Scientist: A tyrosine stands on a helix at the binding site of our target, a bacterial YHS domain-containing protein. Facing it is a 69-residue minibinder.

The target is: MNLLHSRIFPFFFLFFLLPFSAKAATDSSISLVGDQGYDLVSYQQKSGPVRGSGNHVVMYHGIAYIFATQENKKAFAANPEKYLPAYGGYCAYGVASGHKVISDPLAWKIVDGKLYLNLNKQIQAIWVKDIPGNIKKADEQWSQIKDKDASI

The starting binder is: MEVRDYSLAELKQQYRRIKNAGLSREERQRQGYILFGSFVLFIENNPKMSEEDLDTVAEIFQMIFELLN

Backbone model:
Amino acid sequence: MNLLHSRIFPFFFLFFLLPFSAKAATDSSISLVGDQGYDLVSYQQKSGPVRGSGNHVVMYHGIAYIFATQENKKAFAANPEKYLPAYGGYCAYGVASGHKVISDPLAWKIVDGKLYLNLNKQIQAIWVKDIPGNIKKADEQWSQIKDKDASI
Amino acid sequence: MEVRDYSLAELKQQYRRIKNAGLSREERQRQGYILFGSFVLFIENNPKMSEEDLDTVAEIFQMIFELLN
Repeated sequence: MNLLHSRIFPFFFLFFLLPFSAKAATDSSISLVGDQGYDLVSYQQKSGPVRGSGNHVVMYHGIAYIFATQENKKAFAANPEKYLPAYGGYCAYGVASGHKVISDPLAWKIVDGKLYLNLNKQIQAIWVKDIPGNIKKADEQWSQIKDKDASI
Repeated sequence: MEVRDYSLAELKQQYRRIKNAGLSREERQRQGYILFGSFVLFIENNPKMSEEDLDTVAEIFQMIFELLN
């Protein structure tokens, strides 16, 4: 592909070359923080999830994540993928059904070191009846839907 | 259609009405989103559920997904 055919391909290349971070879902609105402001490292700690602070911020893939302590900020910054919830933080039960659905940061469970979230505690009560089966289904679905718009 | 305080049986009844109404995909999805609001309202108003009710909630969640497709 060369500049001699730029009338079509420059728009295509320019689109691909635009380095959007750009969880464009934040277009005209104030970008809120990841996981609704809960400290993602705190889910792995005995305290359980606690709210983060604007004093401890990490930007990761265009999303601001906030933490309750400098230690938690450093831990996330060193290895974000360790602390990020499965399925982009969408409801793990919804993803098992092929749909991106919002989650409640307080409807959470750690399974084999990984954070899973659900729409609410009642949907979590359903999800926990077959955790391995639901994870298997969600893993199969996620590759197909991860780049699609959220259903809810 | 509006978000309402439906029972589980009424939520299923609304699903059947929407599914069978011959709606365009866009209108079916729109009514599906509204039904989801009523579904979440039911859950909020019923924090303690029997196992049978939880099974019905799981079923209705799948019905709503069908409407959103």

Colleague: That is Tyr93. Here, residues numbered above 69 are the target's and the rest are the binder's. Every structure and outcome is predicted, with no measurements involved.

Scientist: Take Pro47His/Leu68Ile. The backbone of loop residue Pro47 hydrogen-bonds to target Gln122, and Leu68, on helix 3, rests against Ile152. What happens?

Colleague: Predicted binding is reduced, so the start remains the running best. The mutant has no reliable placement, and neither edit can be singled out.

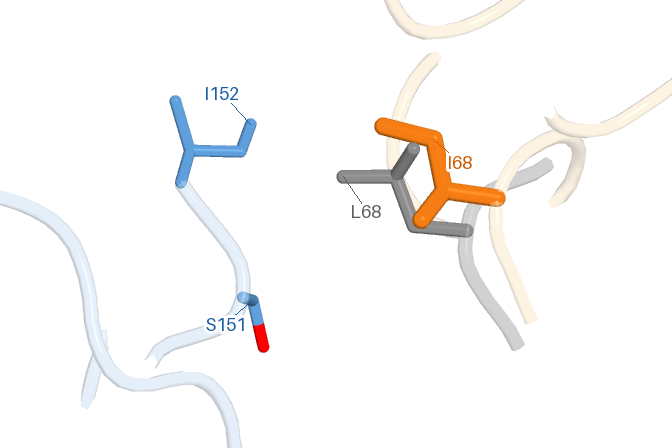
Leu68Ile beside Ser151 and Ile152, with the old side chain gray, the new one orange and target residues blue. Each close-up shows one of several predicted models, with close polar atoms joined by dashes; the text counts only contacts that most of the models share.

Scientist: What about Ala58Leu? The alanine, on helix 3, lies against target Ile126.

Colleague: Predicted binding is greatly reduced. The binding geometry is uncertain, but leucine may crowd a closely fitting spot.

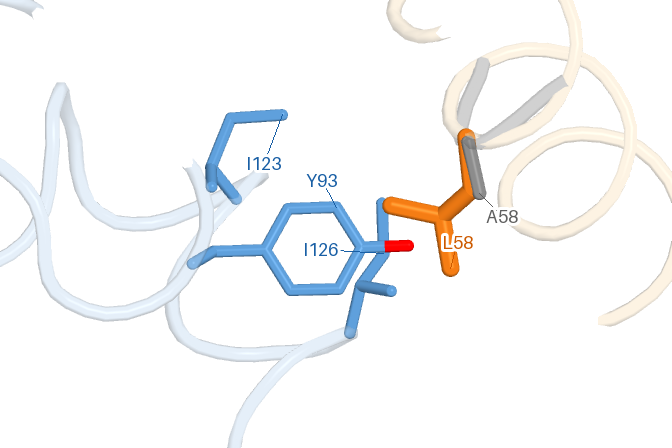
Ala58Leu laid onto the earlier pose, near target Tyr93, Ile123 and Ile126.

Scientist: Leu54Phe/Phe61Arg also alters helix 3, where Leu54 meets target Ile126 and Phe61 meets Tyr93, Leu119 and Ile123.

Colleague: The pair sharply reduces predicted binding, leaving no convincing complex. Burying arginine's charge could be costly, though the bulkier residue at 54 may contribute.

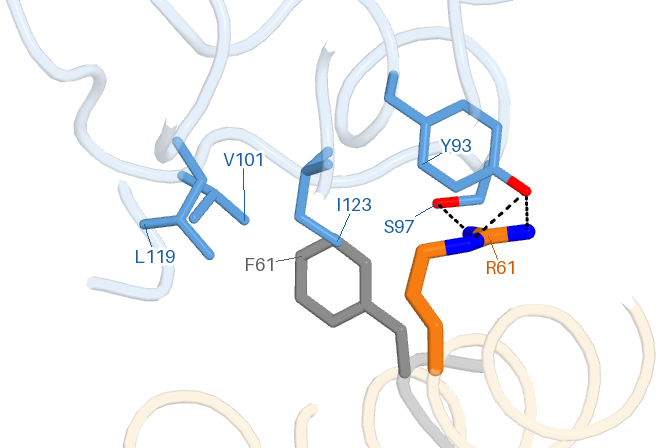
Phe61Arg among target Tyr93, Leu119 and Ile123.

Scientist: And Phe36Tyr/Gln62Phe? Phe36, on helix 2, contacts target Leu119 and Ile152, while Gln62, on helix 3, hydrogen-bonds to Ser97.

Colleague: Predicted binding is reduced, and the placement is unclear. Phenylalanine cannot make glutamine's hydrogen bond, and tyrosine's hydroxyl may suit nonpolar neighbours poorly.

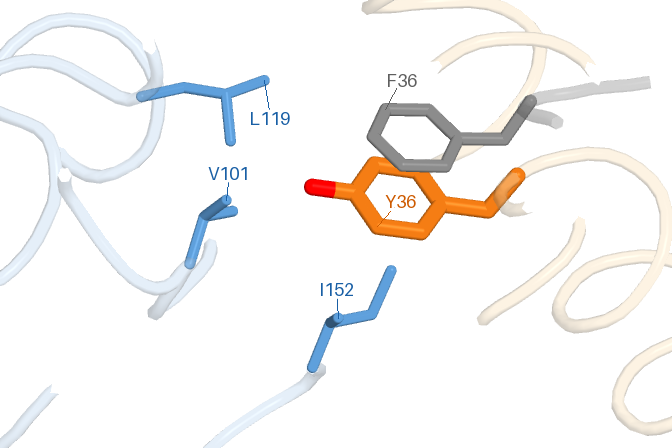
Phe36Tyr near target Val101, Leu119 and Ile152.

Scientist: Suppose that same partner of Ser97 changes alone, as Gln62His.

Colleague: Predicted binding is essentially unchanged, and the start is kept. Histidine hydrogen-bonds to target Tyr93 and Ser97, while Phe61 and Phe65 trade some contacts. It apparently fills glutamine's polar role.

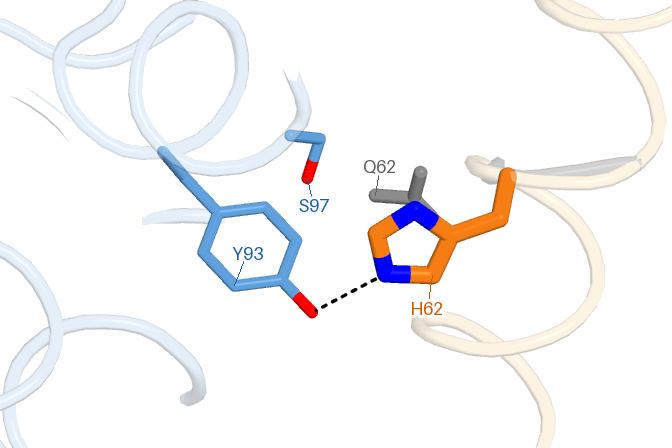
Gln62His with target Tyr93 and Ser97, the old binder laid onto the new pose.

Scientist: How does Asn46Gln/Phe65Gly fare? Loop residue Asn46 grazes target Gln122, and Phe65, on helix 3, covers Gly94, Ser97, His99 and Val101.

Colleague: Predicted binding is much reduced, with no dependable pose. Glycine probably leaves that patch bare and loosens the helix, although its effect is not isolated.

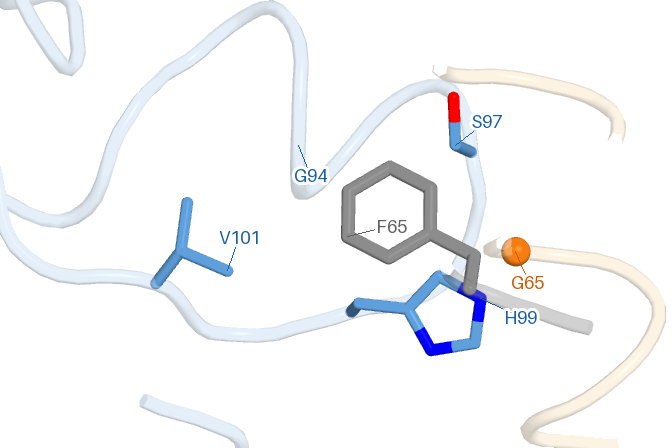
Phe65Gly opposite target Gly94, Ser97, His99 and Val101.

Scientist: And Phe65Met, over the same patch?

Colleague: Predicted binding is greatly improved, making this the running best. Methionine lies against target Ser97, His99 and Val101, and its backbone hydrogen-bonds to His99. Gln62 gains a bond to Tyr93, and Phe61 exchanges Leu119 for Gly94. A flexible nonpolar chain may fit this surface better than a rigid ring.

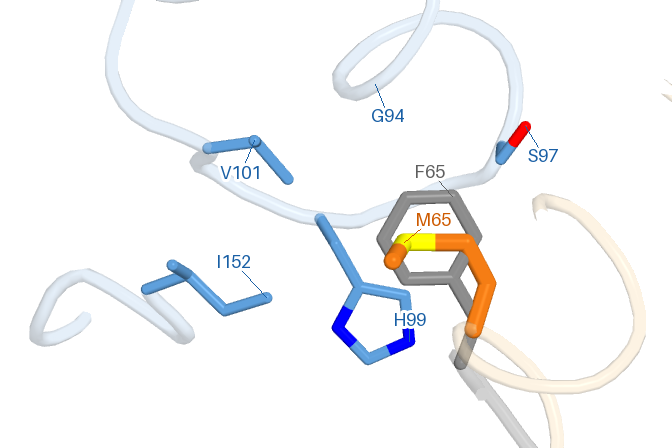
Phe65Met against target Ser97, His99 and Val101.

Scientist: On that background, consider Val40Ser/Gln62Glu. Val40, on helix 2, brushes target Leu119, and Gln62 bonds to Tyr93 and Ser97.

Colleague: That strongly reduces predicted binding. Ser40 has no lasting contact, Glu62 hardly reaches its partners, and binder Phe39 loses Ile123. Charged glutamate cannot donate hydrogen bonds as glutamine does, which may be part of the cost.

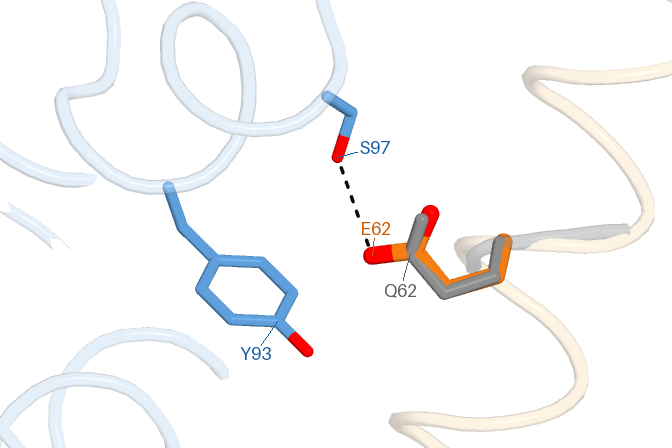
Gln62Glu facing target Tyr93 and Ser97.

Scientist: What of Ala58Tyr/Asn69Glu? Ala58 touches target Ile126, and the terminal Asn69 hydrogen-bonds to His99.

Colleague: Predicted binding is greatly reduced. Glu69 keeps that bond, and Tyr58 reaches target Tyr93, Ala96, Ser97 and Lys137. But the binder shifts, and Phe36 loses Val101 and Ile152. The large ring plausibly forces a poorer overall fit.

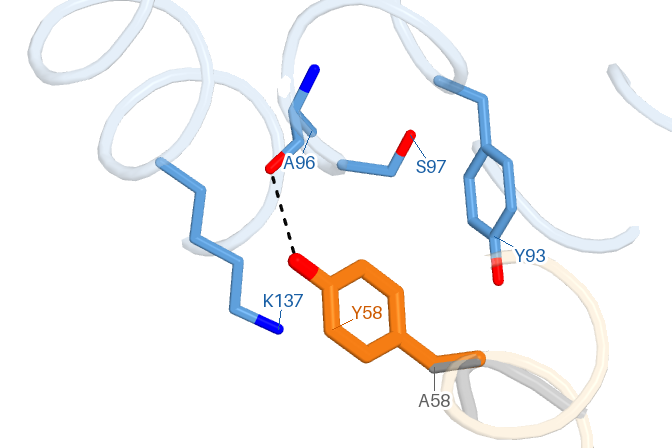
Ala58Tyr with target Tyr93, Ala96, Ser97 and Lys137, the old binder laid onto the new pose.

Scientist: Tyr33Asn/Ile43Gln changes helix 2, where Tyr33 leans on target Ile152 and Ile43 on Gln122.

Colleague: This improves predicted binding, and both edits join the running best. Asn33 only skims the target, while Gln43 hydrogen-bonds to Asn120 and Gln122. The backbone of binder Asn46 also bonds to Gln122. Pairing amide with amides likely helps, though either edit could contribute.

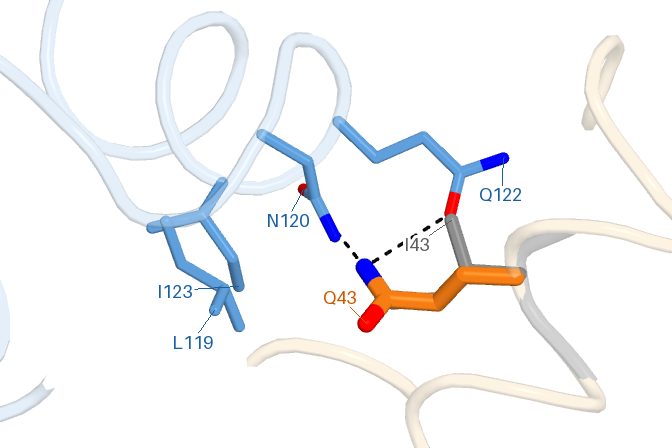
Ile43Gln with target Asn120 and Gln122, the old binder laid onto the new pose.

Scientist: And Met49Ser/Phe61Tyr? Loop residue Met49 contacts target Gln122, and Phe61 sits against Tyr93, Gly94 and Ile123.

Colleague: Predicted binding is reduced, even though Ser49 hydrogen-bonds to Gln122 and Tyr61 adds a bond to Gly94's backbone. Those bonds may not repay the cost of stripping water from the hydroxyls.

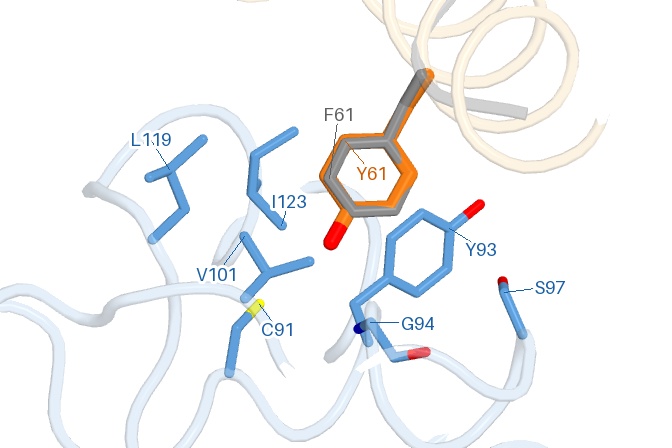
Phe61Tyr among target Tyr93, Gly94 and Ile123.

Scientist: Consider Phe36Ile/Leu54Tyr. Phe36 now spans target Val101, Leu119 and Ile152, while Leu54 meets Gln122 and Ile126.

Colleague: Predicted binding is heavily reduced. Tyr54 adds Ala125, but Ile36 holds no stable contact, binder Asp55 loses its salt bridge to Lys129, and Leu68 leaves Ile152. Isoleucine may lack the reach, and tyrosine may disturb its neighbours.

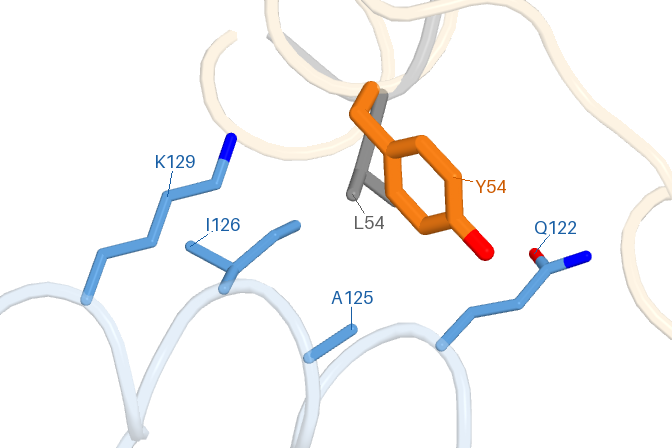
Leu54Tyr beside target Gln122, Ala125, Ile126 and Lys129.

Scientist: What does Met49Val/Met65Gln do? Met49 touches target Gln122, and Met65 covers Ser97, His99 and Val101.

Colleague: It reduces predicted binding. Val49 scarcely meets Gln122, and Gln65 retains only His99, without the backbone bond. Thinner packing at either position could explain it.

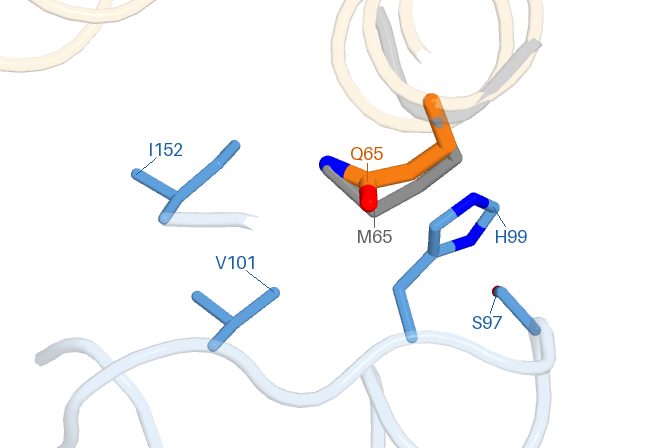
Met65Gln near target Ser97, His99 and Val101.

Scientist: And Met65Thr/Asn69Ser? Both old residues hydrogen-bond to target His99, Met65 through its backbone.

Colleague: Here predicted binding is greatly reduced. Thr65 keeps the bond but loses Ser97 and Val101, while Ser69 only grazes His99. Both side chains may be too short.

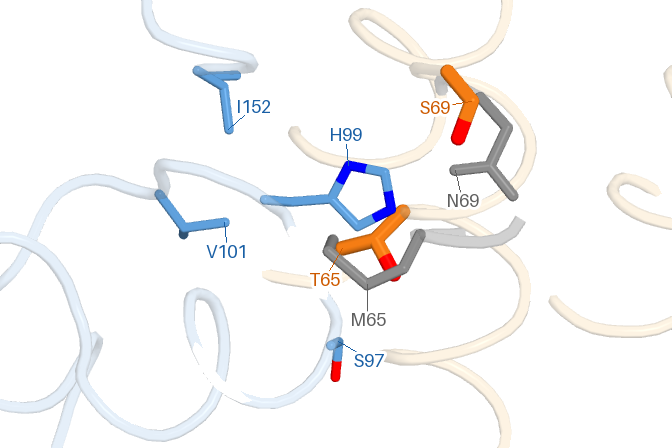
Met65Thr/Asn69Ser near target Ser97, His99 and Val101.

Scientist: Phe61Ala changes the residue lying against target Tyr93, Gly94 and Ile123. What follows?

Colleague: Predicted binding is sharply reduced, and no trustworthy pose emerges. Since this edit comes alone, it suggests that the ring supplies essential packing.

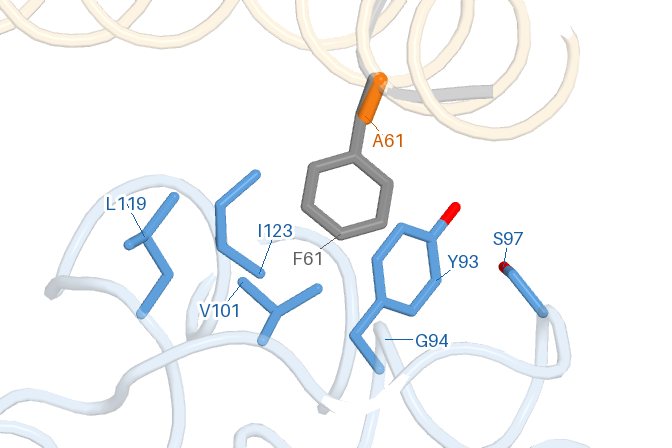
Phe61Ala laid onto the earlier pose, near target Tyr93, Gly94 and Ile123.

Scientist: How about Asn33Lys/Met49Leu? Asn33 skims target Ser151 and Ile152, and Met49 rests on Gln122.

Colleague: Predicted binding is improved, and this mutant becomes the running best. The new residues touch much what the old ones did, while binder Phe39 regains Ile123. The contacts offer little further explanation.

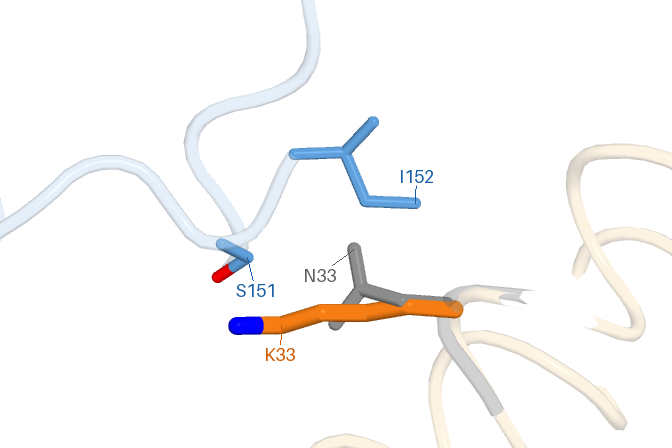
Asn33Lys beside target Ser151 and Ile152.

Scientist: And Ala58Trp, at the alanine facing target Ile126?

Colleague: Predicted binding is reduced. Tryptophan bonds to Gln122's backbone and contacts Ala125, Ile126 and Lys129, but binder Glu51 loses its salt bridge, and Phe39 and Leu49 lose packing. Making room for bulk here seems to cost contacts elsewhere.

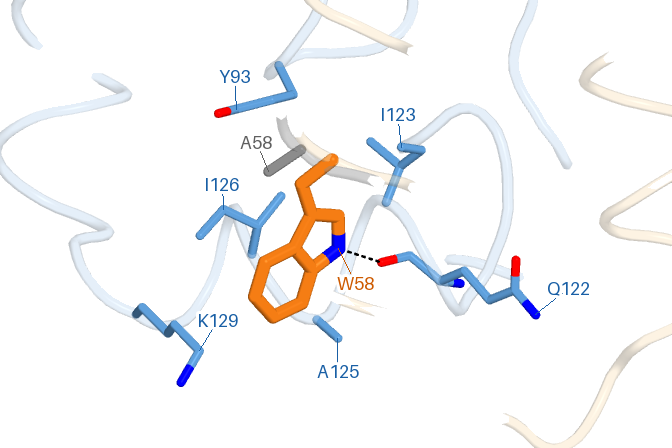
Ala58Trp among target Gln122, Ala125, Ile126 and Lys129.

Scientist: Take Leu49Lys/Gln62Met. Leu49 lies on target Gln122, and Gln62 hydrogen-bonds to Tyr93 and Ser97.

Colleague: The mutant shows reduced predicted binding. Lys49 makes only glancing contact, and Met62 touches Tyr93 and Ser97 without bonding. Either the lost packing or the lost bonds could be responsible.

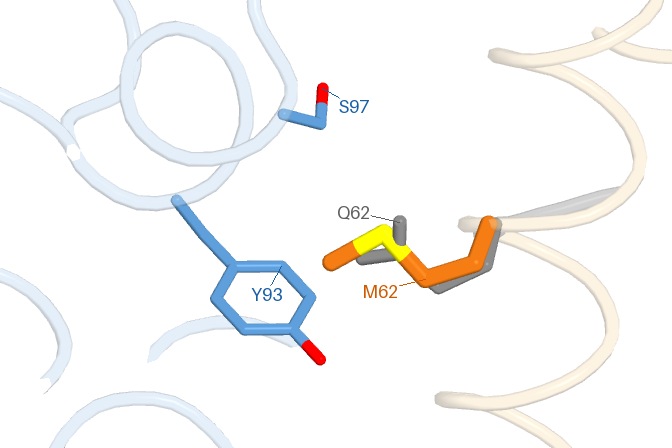
Gln62Met facing target Tyr93 and Ser97.

Scientist: What about Leu54Glu/Gln62Val? Leu54 contacts target Gln122 and Ile126, and Gln62 has those same hydrogen bonds.

Colleague: Predicted binding is greatly reduced. Glu54 forms a salt bridge with Lys129 as Glu51 loses its own, and Val62 has no persistent contact. Swapping bridges probably cannot offset the missing packing and hydrogen bonds.

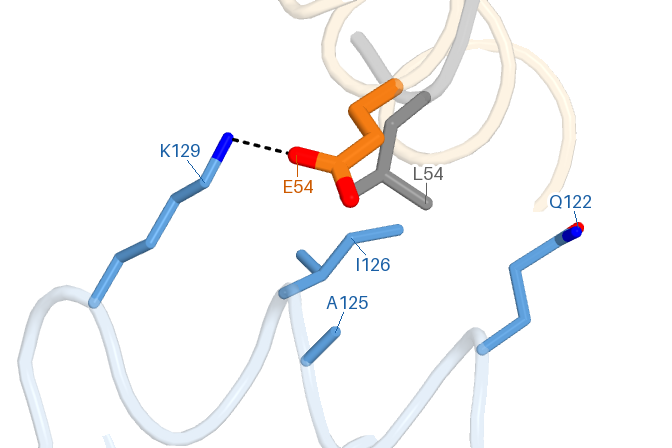
Leu54Glu beside target Gln122, Ile126 and Lys129.

Scientist: Which design ranks highest overall?

Colleague: The one carrying Tyr33Lys/Ile43Gln/Met49Leu/Phe65Met, whose predicted binding is greatly improved over the start, with a confidently modelled interface.

Its sequence is: MEVRDYSLAELKQQYRRIKNAGLSREERQRQGKILFGSFVLFQENNPKLSEEDLDTVAEIFQMIMELLN

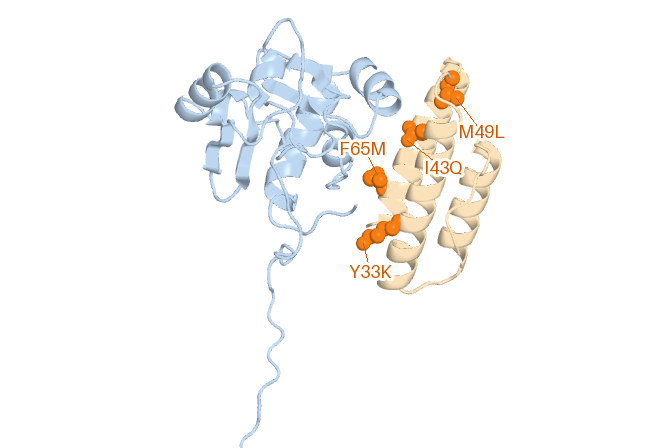
The final complex, with the target pale blue, the binder pale orange and side chains that differ from the start as orange spheres.

Scientist: So what does this target want from a binder?

Colleague: The predictions favor a closely fitted nonpolar face on helix 3. Single edits give the clearest evidence: phenylalanine at 61 against target Tyr93, Gly94 and Ile123, flexible methionine at 65 over Ser97, His99 and Val101, and small alanine at 58 against Ile126. Paired edits also suggest keeping Phe36, Leu49 and Leu54 for packing.

Around that face, they favor polar partners: glutamine or histidine at 62 for Tyr93 and Ser97, and probably glutamine at 43 for Asn120 and Gln122. The best model also retains Asn69 bonded to His99, and Glu51 and Asp55 paired with Lys129.

They disfavor bulk at 58, short or polar residues at 65, losing the ring at 61 and giving up the hydrogen bonds at 62. A new contact is worth judging against whatever it displaces.